The target is the bacterial UPF0102 protein BWY73_00736, or possibly one domain of it.

Target sequence: MAGGRDRQRLGARGEALAADFLRRRGYRILARNYRTRLGELDLVARHGREIVFIEVRTRQGGGFGTPAESVRRLKQSRWRRAAVVFLQQQDWSDRPCRFDFVGVDLSDELAPDIQLLQNLILPEDDFQG

Starting minibinder: MYEFLLRSFEYVAKISEMKKNGDDPADIDAELAAMRKYAVSKNPDLAGQTAEQLYKAFGMLMQ

Folding the sequences together gives this model.
Amino acid sequence: MAGGRDRQRLGARGEALAADFLRRRGYRILARNYRTRLGELDLVARHGREIVFIEVRTRQGGGFGTPAESVRRLKQSRWRRAAVVFLQQQDWSDRPCRFDFVGVDLSDELAPDIQLLQNLILPEDDFQG
Amino acid sequence: MYEFLLRSFEYVAKISEMKKNGDDPADIDAELAAMRKYAVSKNPDLAGQTAEQLYKAFGMLMQ
């Protein structure tokens, strides 16, 4: 398997492409690679009146895991803890917020395929309705 | 909890298997439409995306 440096370069390029894609869609990037002791956020942005926490995944071919494994990875993510820290530091705890996903497929580096899923963590999933 | 994502991922896995098996394109298109209908019914913010866009996006998230 390619070393960790190759994966880091791919991820960094994917995040740059995602940021540009989001800016063209009216997002204002507030932070990149926001890290806390409690978790991490790939991108944080403002879109309209919402603060948006964004996961970016970059790939160059390959398949995908099972539905159950994929949900498990999302449940184990510490994005919520990092999001709370971000909001507290900005004194924005009352701002509406959401979670978005950007996928970047670089199988064709001359024509990146960028896909957005907005608002993936629904209120029912987060607060039980 | 996470029922929306789990069901959406199940659609993607099924569609992927149908494509690998060489299933009738009409049956694949019907399954794509069903996935989009389900996803938008649960998450209206996805209404601006086509079934193919949603299939790709959920697939990338399943990585």

All structures and binding outcomes here are computer predictions, not measurements.

## Candidate 1

Q: Ala57, in the binder's third helix, rests against Gln115 and Leu117 on a target strand. What does p.Ala57Gly do?

A: Predicted affinity increases, and this becomes the working design. Gly57 only grazes the target's Phe101, Gln115 and Leu117. Glycine usually destabilizes helices, but removing the methyl group may let this one settle more comfortably against the strand.

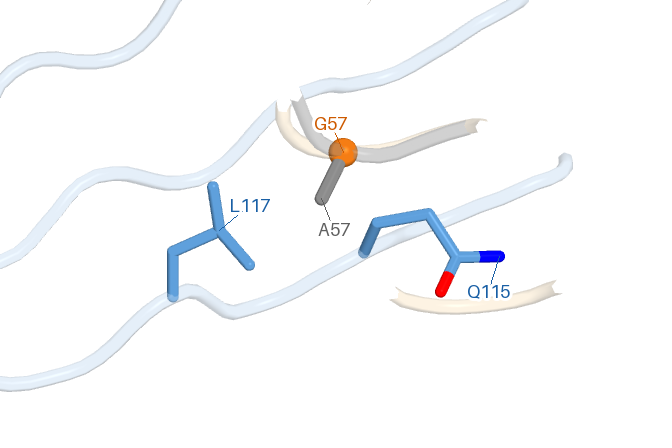
p.Ala57Gly near target Gln115 and Leu117, with the old side chain gray, the new one orange and target residues blue. Here and below, any dashes link polar atoms that lie close in one sampled model; the discussion ignores those that don't recur across predictions.

## Candidate 2

Q: Leu54, in the same binder helix, just brushes target Leu117. How does p.Leu54Ile fare?

A: It is a predicted loss and is set aside. Ile54 keeps the faint contact. Binder Leu61 gains target Leu120, but binder Tyr2, Phe4 and Leu5 lose their packing on target Ile121, Leu122 and Leu120, respectively. Isoleucine branches nearer the backbone and may shift how the binder's helices sit together.

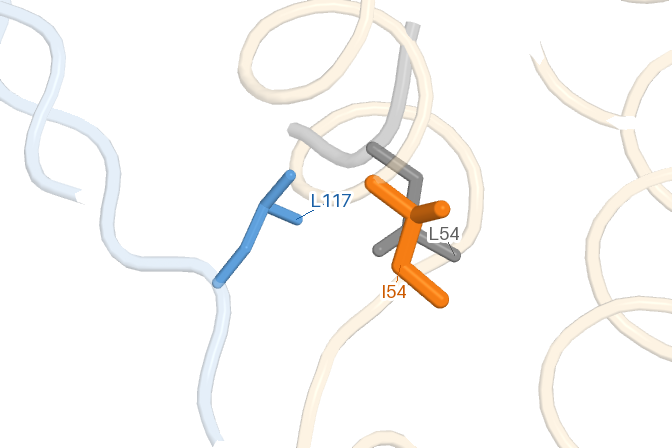
p.Leu54Ile beside target Leu117.

## Candidate 3

Q: Glu3, in the binder's first helix, makes a backbone hydrogen bond with target Asp125. What follows from reversing its charge with p.Glu3Lys?

A: Predicted binding is about the same, so Glu3 stays. Lysine keeps the hydrogen bond, which presumably has little to do with side-chain charge.

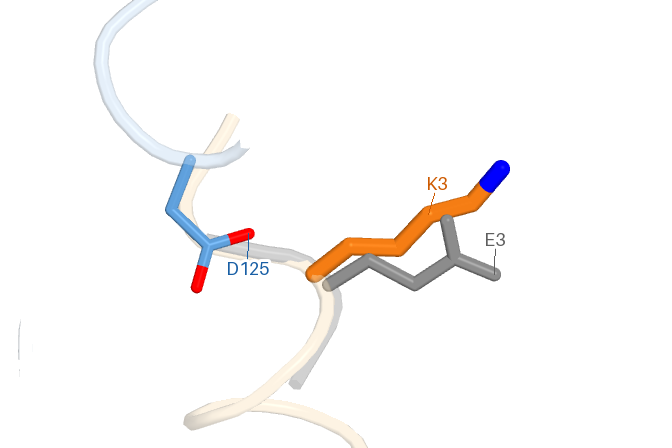
p.Glu3Lys beside target Asp125.

## Candidate 4

Q: Binder Gly57 lies near the target's strands. Binder Leu61 contacts target Phe101, and binder Gln63 packs and hydrogen-bonds against target Arg59; both also make backbone hydrogen bonds with target Arg57. What happens with p.Gly57Trp, p.Leu61Arg and p.Gln63Glu together?

A: The predicted loss is large, and none is kept. No reliable binding arrangement emerges. Tryptophan may crowd the strand, and arginine brings charge to a nonpolar contact, but their effects cannot be separated from that of Glu63.

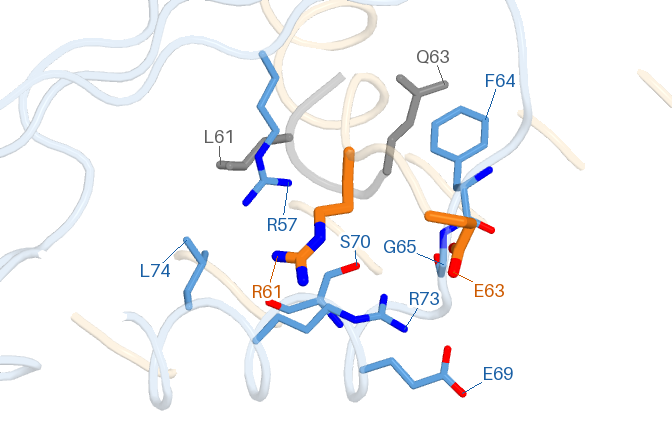
p.Leu61Arg and p.Gln63Glu, overlaid on the earlier design's pose, near target Arg57, Phe64, Ser70, Arg73 and Leu74.

## Candidate 5

Q: The binder's first residue, Met1, lightly touches target Lys75, Glu124 and Asp125. Does p.Met1Leu matter?

A: The predicted effect is neutral, and methionine stays. Leu1 finds no lasting contact with the target, suggesting that this chain end contributes little.

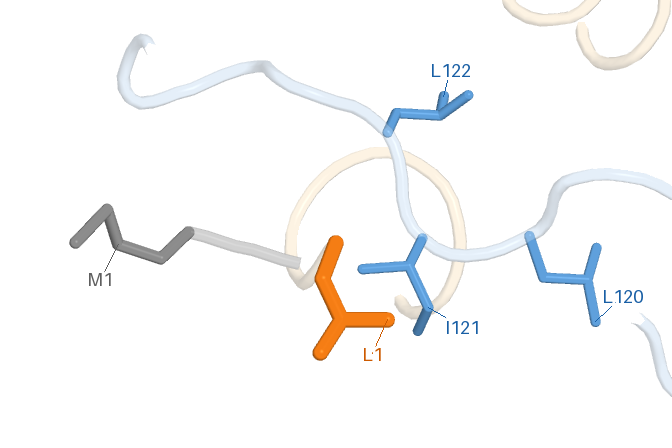
p.Met1Leu, with the old binder overlaid on the new pose, near target Leu120, Ile121 and Leu122.

## Candidate 6

Q: Val12, in the binder's first helix, leans on Phe64 in a target loop. What does the much bulkier p.Val12Trp do?

A: The candidate comes out level in the prediction and is not adopted. Trp12 still meets Phe64, but binder Met62 loses both its contact with that ring and its backbone hydrogen bond with target Ser70. Any benefit from the larger side chain may be offset by disturbing Met62.

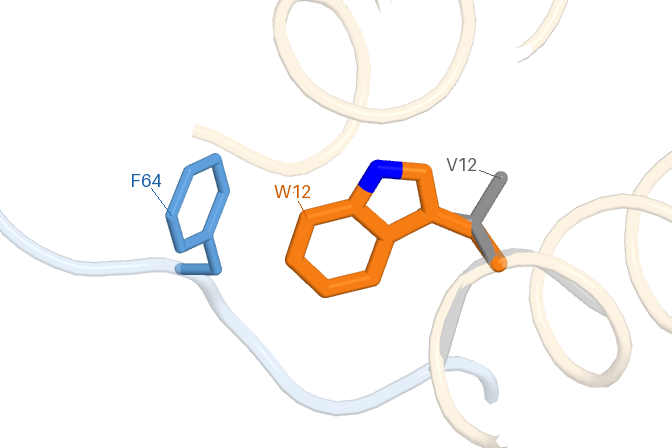
p.Val12Trp beside target Phe64.

## Candidate 7

Q: Binder Phe9 covers Pro67, Ser70 and Val71 on a target helix. Binder Lys56 forms a salt bridge with target Asp113 and touches target Gln115, while binder Gly57 skims the same strand. How do p.Phe9Glu, p.Lys56Asp and p.Gly57Leu fare together?

A: Predicted affinity decreases sharply, and all are discarded. The binder cannot be placed with confidence. Charge on a largely nonpolar patch, an acid facing Asp113 and extra bulk at position 57 are all plausible causes, and none is isolated.

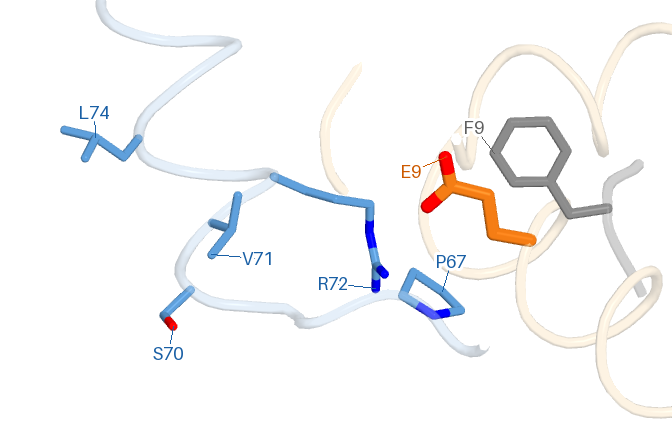
p.Phe9Glu near target Pro67, Ser70, Val71, Arg72 and Leu74.

## Candidate 8

Q: Binder Leu5 sits on target Leu120, binder Phe9 on the target helix around Pro67, and the binder's loop residue Asp45 hydrogen-bonds to target Asn119. What is the effect of p.Leu5Ala, p.Phe9Lys and p.Asp45Glu?

A: The candidate comes out far behind in the prediction and is dropped. Its position on the target is uncertain. Losing hydrophobic packing at positions 5 and 9 could explain this, though the longer acid at 45 may also contribute.

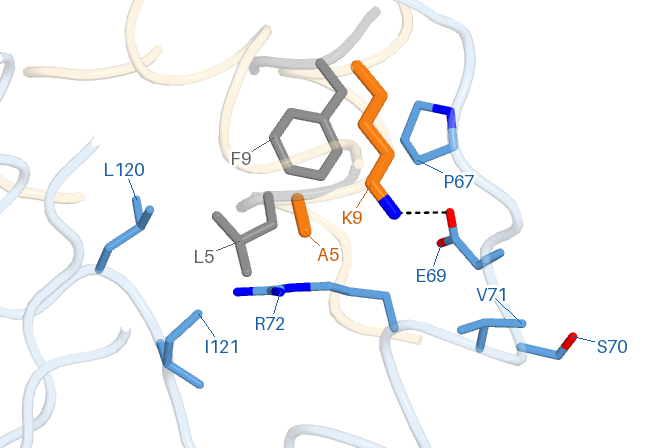
p.Phe9Lys and p.Leu5Ala near target Pro67, Ser70, Val71, Leu120 and Ile121.

## Candidate 9

Q: Met62, ending the binder's third helix, nestles against target Phe64, Pro67 and Ser70, with backbone hydrogen bonds to target Gly65 and Ser70. What does p.Met62Ala do?

A: It is predicted to diminish binding, so Met62 stays. Ala62 makes backbone hydrogen bonds with target Ser70 and Arg73, and binder Met60 picks up target Val104, but position 62 loses its packing and the Gly65 bond. Alanine is probably too short to fill the space between the target's loop and helix.

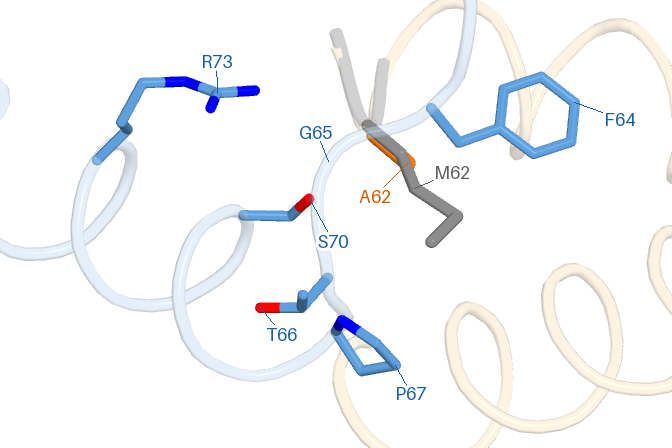
p.Met62Ala among target Phe64, Gly65, Pro67, Ser70 and Arg73.

## Candidate 10

Q: Binder Met60 lies across target Phe101, Gly103 and Gln115, while binder Phe9 and Met62 both contact target Pro67 and Ser70. What comes of p.Phe9Glu, p.Met60Val and p.Met62Phe?

A: The predicted effect is strongly negative, and the working design stands. No dependable complex is modelled. Glutamate removes the ring at 9, valine shortens the reach at 60, and phenylalanine may be too rigid at 62; any of these could be responsible.

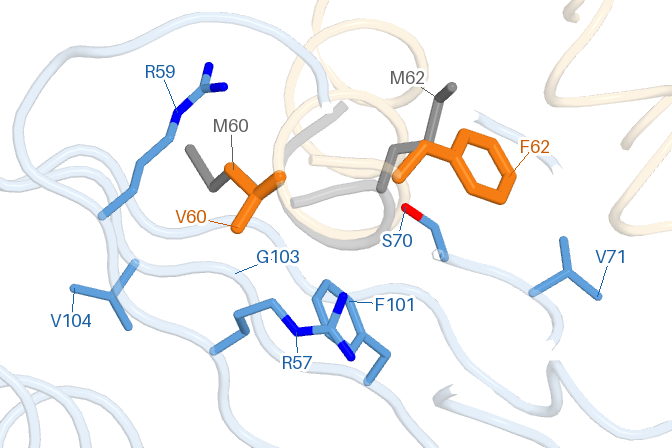
p.Met60Val and p.Met62Phe near target Arg57, Arg59, Ser70, Phe101 and Gly103.

## Candidate 11

Q: Glu10, in the binder's first helix, touches target Pro67. How does p.Glu10Lys compare?

A: Predicted affinity is essentially unchanged, and Glu10 remains. Lysine touches Pro67 too. Both residues have flexible carbon stems that can lie against proline, so the sign of the charge seems unimportant.

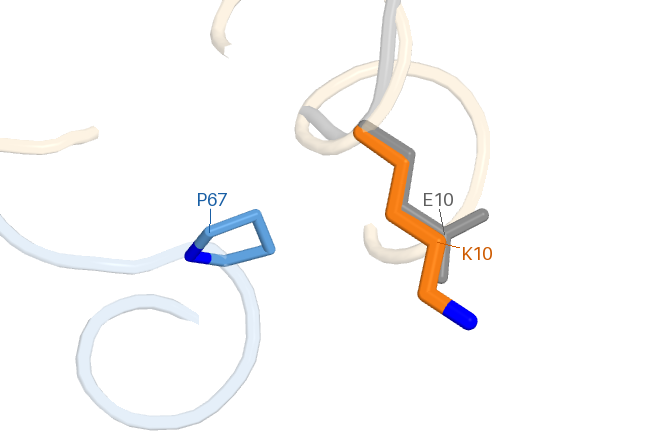
p.Glu10Lys beside target Pro67.

## Candidate 12

Q: Binder Leu61 rests on target Phe101 and makes a backbone hydrogen bond with target Arg57. What does the small, polar p.Leu61Ser do?

A: The prediction is roughly a tie, so leucine is retained. Ser61 preserves both interactions. Binder Phe58 gains target Leu120, while binder Tyr2 loses target Ile121. Leucine's full bulk appears dispensable here.

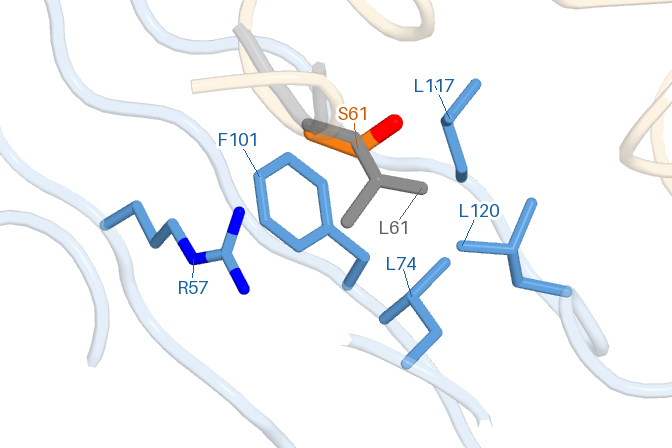
p.Leu61Ser among target Arg57, Leu74, Phe101, Leu117 and Leu120.

## Candidate 13

Q: Gly59, in the binder's third helix, makes only slight contact with target Phe64. What happens with p.Gly59Ser?

A: This is a predicted gain, and Ser59 joins Gly57 in the working design. The serine hydrogen-bonds to target Arg59 and fits against Phe64, and binder Met60 now also contacts that arginine. A small hydroxyl side chain seems well suited to reaching a polar partner beside an aromatic ring.

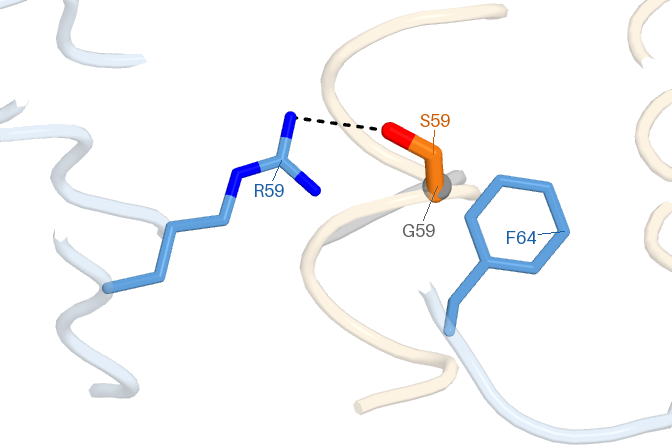
p.Gly59Ser with target Arg59 and Phe64.

## Candidate 14

Q: Binder Phe9 now spans target Pro67, Ser70, Val71 and Leu74. How does a different ring, p.Phe9His, fare?

A: Predicted affinity decreases greatly, and Phe9 stays. His9 merely grazes Pro67. Binder Leu5 and Leu61 gain contacts with target Leu74 and Leu120, respectively, but binder Glu10 loses target Pro67, binder Met62 loses target Phe64, and binder Gln63 loses its backbone bond with target Arg57. This patch probably needs a large hydrophobic side chain, which also fits the candidates carrying glutamate or lysine here.

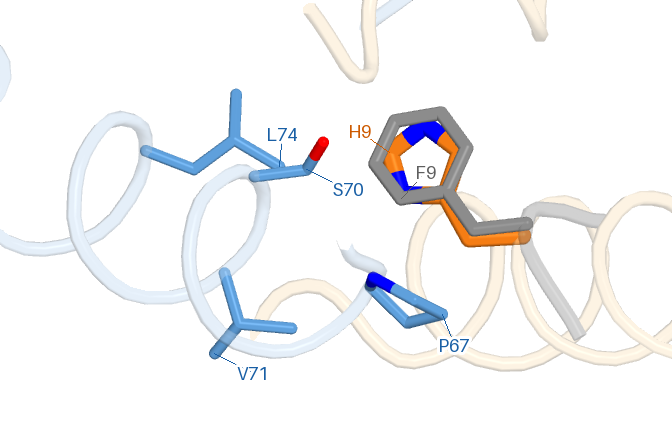
p.Phe9His by target Pro67, Ser70, Val71 and Leu74.

## Candidate 15

Q: Binder Tyr2 contacts target Val71 and Lys75 and makes a backbone hydrogen bond with target Asp125. In the binder's loops, Asp23 has no stable target contact, and Gln49 hydrogen-bonds to the backbone of target Leu116. What do p.Tyr2Asp, p.Asp23Ser and p.Gln49Met do together?

A: They are predicted to boost binding, and all three enter the working design. Asp2 forms a salt bridge with Lys75, Met49 packs against target Leu116 and Leu117, and Ser23 stays clear of the target. Binder Met60 gains target Val104, while binder Phe4, Leu5 and Lys56 lose packing on target Leu122, Leu120 and Gln115, respectively. The charge pair and the new hydrophobic contact are both plausible contributors, but no substitution can be credited alone.

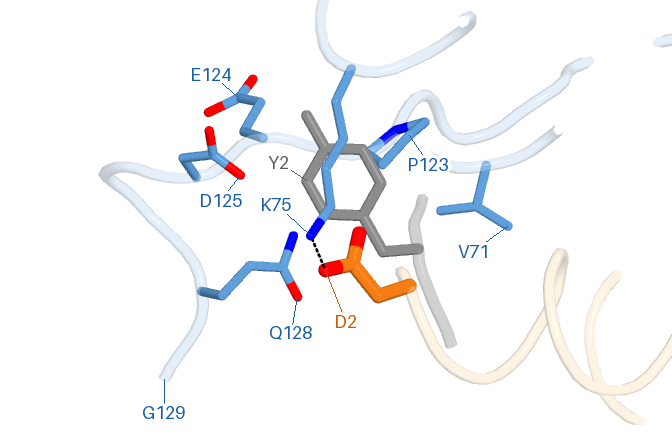
p.Tyr2Asp near target Val71, Lys75, Pro123, Glu124 and Asp125.

## Candidate 16

Q: Binder Leu61 now contacts target Leu74 and Phe101 and keeps its backbone bond with target Arg57. What does p.Leu61Arg do by itself?

A: It brings a large predicted loss and is rejected. Arg61 forms a salt bridge with target Glu55, but it also approaches the positive Arg57 and lies among the nonpolar Leu74, Phe101 and Leu120. Since serine was tolerated, the likely problem is a bulky positive group in this setting, more than the loss of leucine.

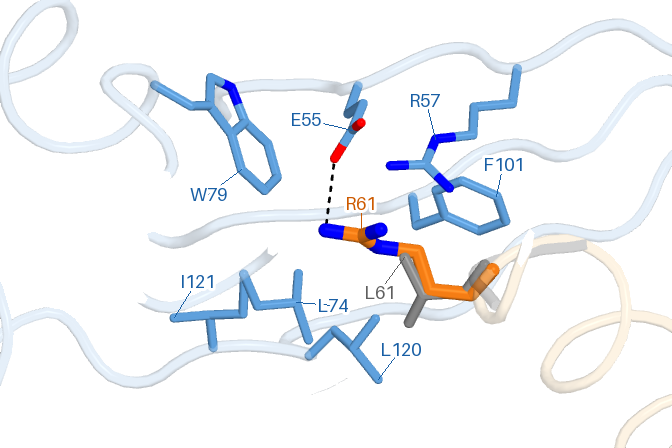
p.Leu61Arg among target Glu55, Arg57, Leu74, Phe101 and Leu120.

## Candidate 17

Q: Binder Glu10 still touches target Pro67. What is the effect of the hydrophobic p.Glu10Val?

A: The candidate comes out behind in the prediction, so Glu10 is kept. Valine also touches Pro67, and the contacts do not explain the difference. One possibility is that valine suits a helix less well than either glutamate or lysine.

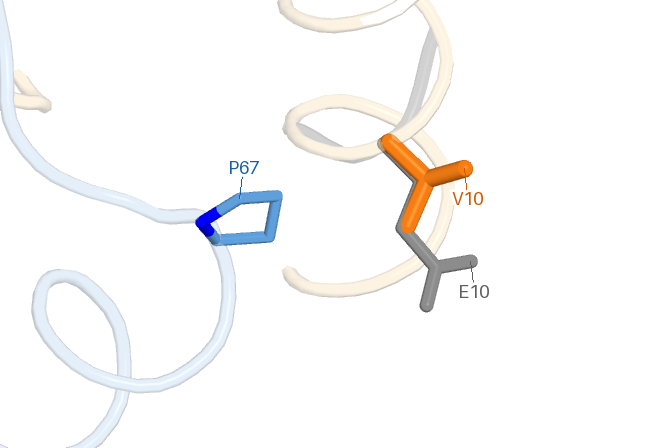
p.Glu10Val beside target Pro67.

## Candidate 18

Q: Leu46, in a binder loop, lies against target Leu117. How does p.Leu46Phe compare?

A: There is no clear predicted change, and Leu46 stays. Phenylalanine keeps the Leu117 contact, while binder Met49 loses target Leu116. Either hydrophobic residue seems to serve, with no net reward for extra size.

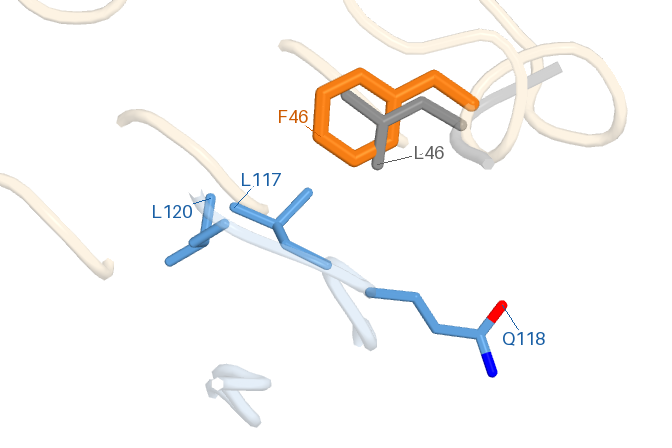
p.Leu46Phe near target Leu117, Gln118 and Leu120.

## The final design

The best design overall is candidate 15, carrying p.Tyr2Asp, p.Asp23Ser, p.Gln49Met, p.Ala57Gly and p.Gly59Ser. It comes out far ahead of the starting design in the prediction, with a confidently modelled interface.

Final sequence: MDEFLLRSFEYVAKISEMKKNGSDPADIDAELAAMRKYAVSKNPDLAGMTAEQLYKGFSMLMQ

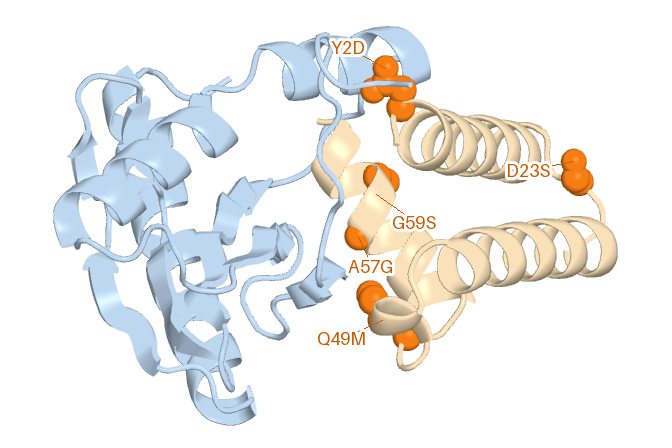
The whole final complex, with the target pale blue, the binder pale orange and side chains that differ from the start as orange spheres.

## What this target wants

Around the target's Phe64 loop and the helix from Pro67 to Leu74, the predictions favor hydrophobic cover: phenylalanine at binder position 9 and a long side chain such as methionine at 62. Binder position 10 accepts glutamate or lysine, and serine at 59 links target Arg59 with Phe64.

Along the target's strands, they favor glycine over alanine at binder position 57, and leucine or serine at 61. Binder Met60 spreads over target Phe101, Gly103 and Gln115, while binder Leu46, Met49 and Phe58 surround target Leu117. At the edges, binder Asp2 pairs with target Lys75, binder Lys56 with target Asp113, and binder Asp45 with target Asn119. The individual worth of Asp2, Asp45, Met49, Lys56, Phe58 and Met60 is untested.

The predictions disfavor a polar residue at binder position 9, arginine at 61, alanine at 62, and the beta-branched valine at 10 or isoleucine at 54. Bulk at 57 is suspect, though it is tried only in combinations. Larger rings at 12 and 46 bring no predicted benefit.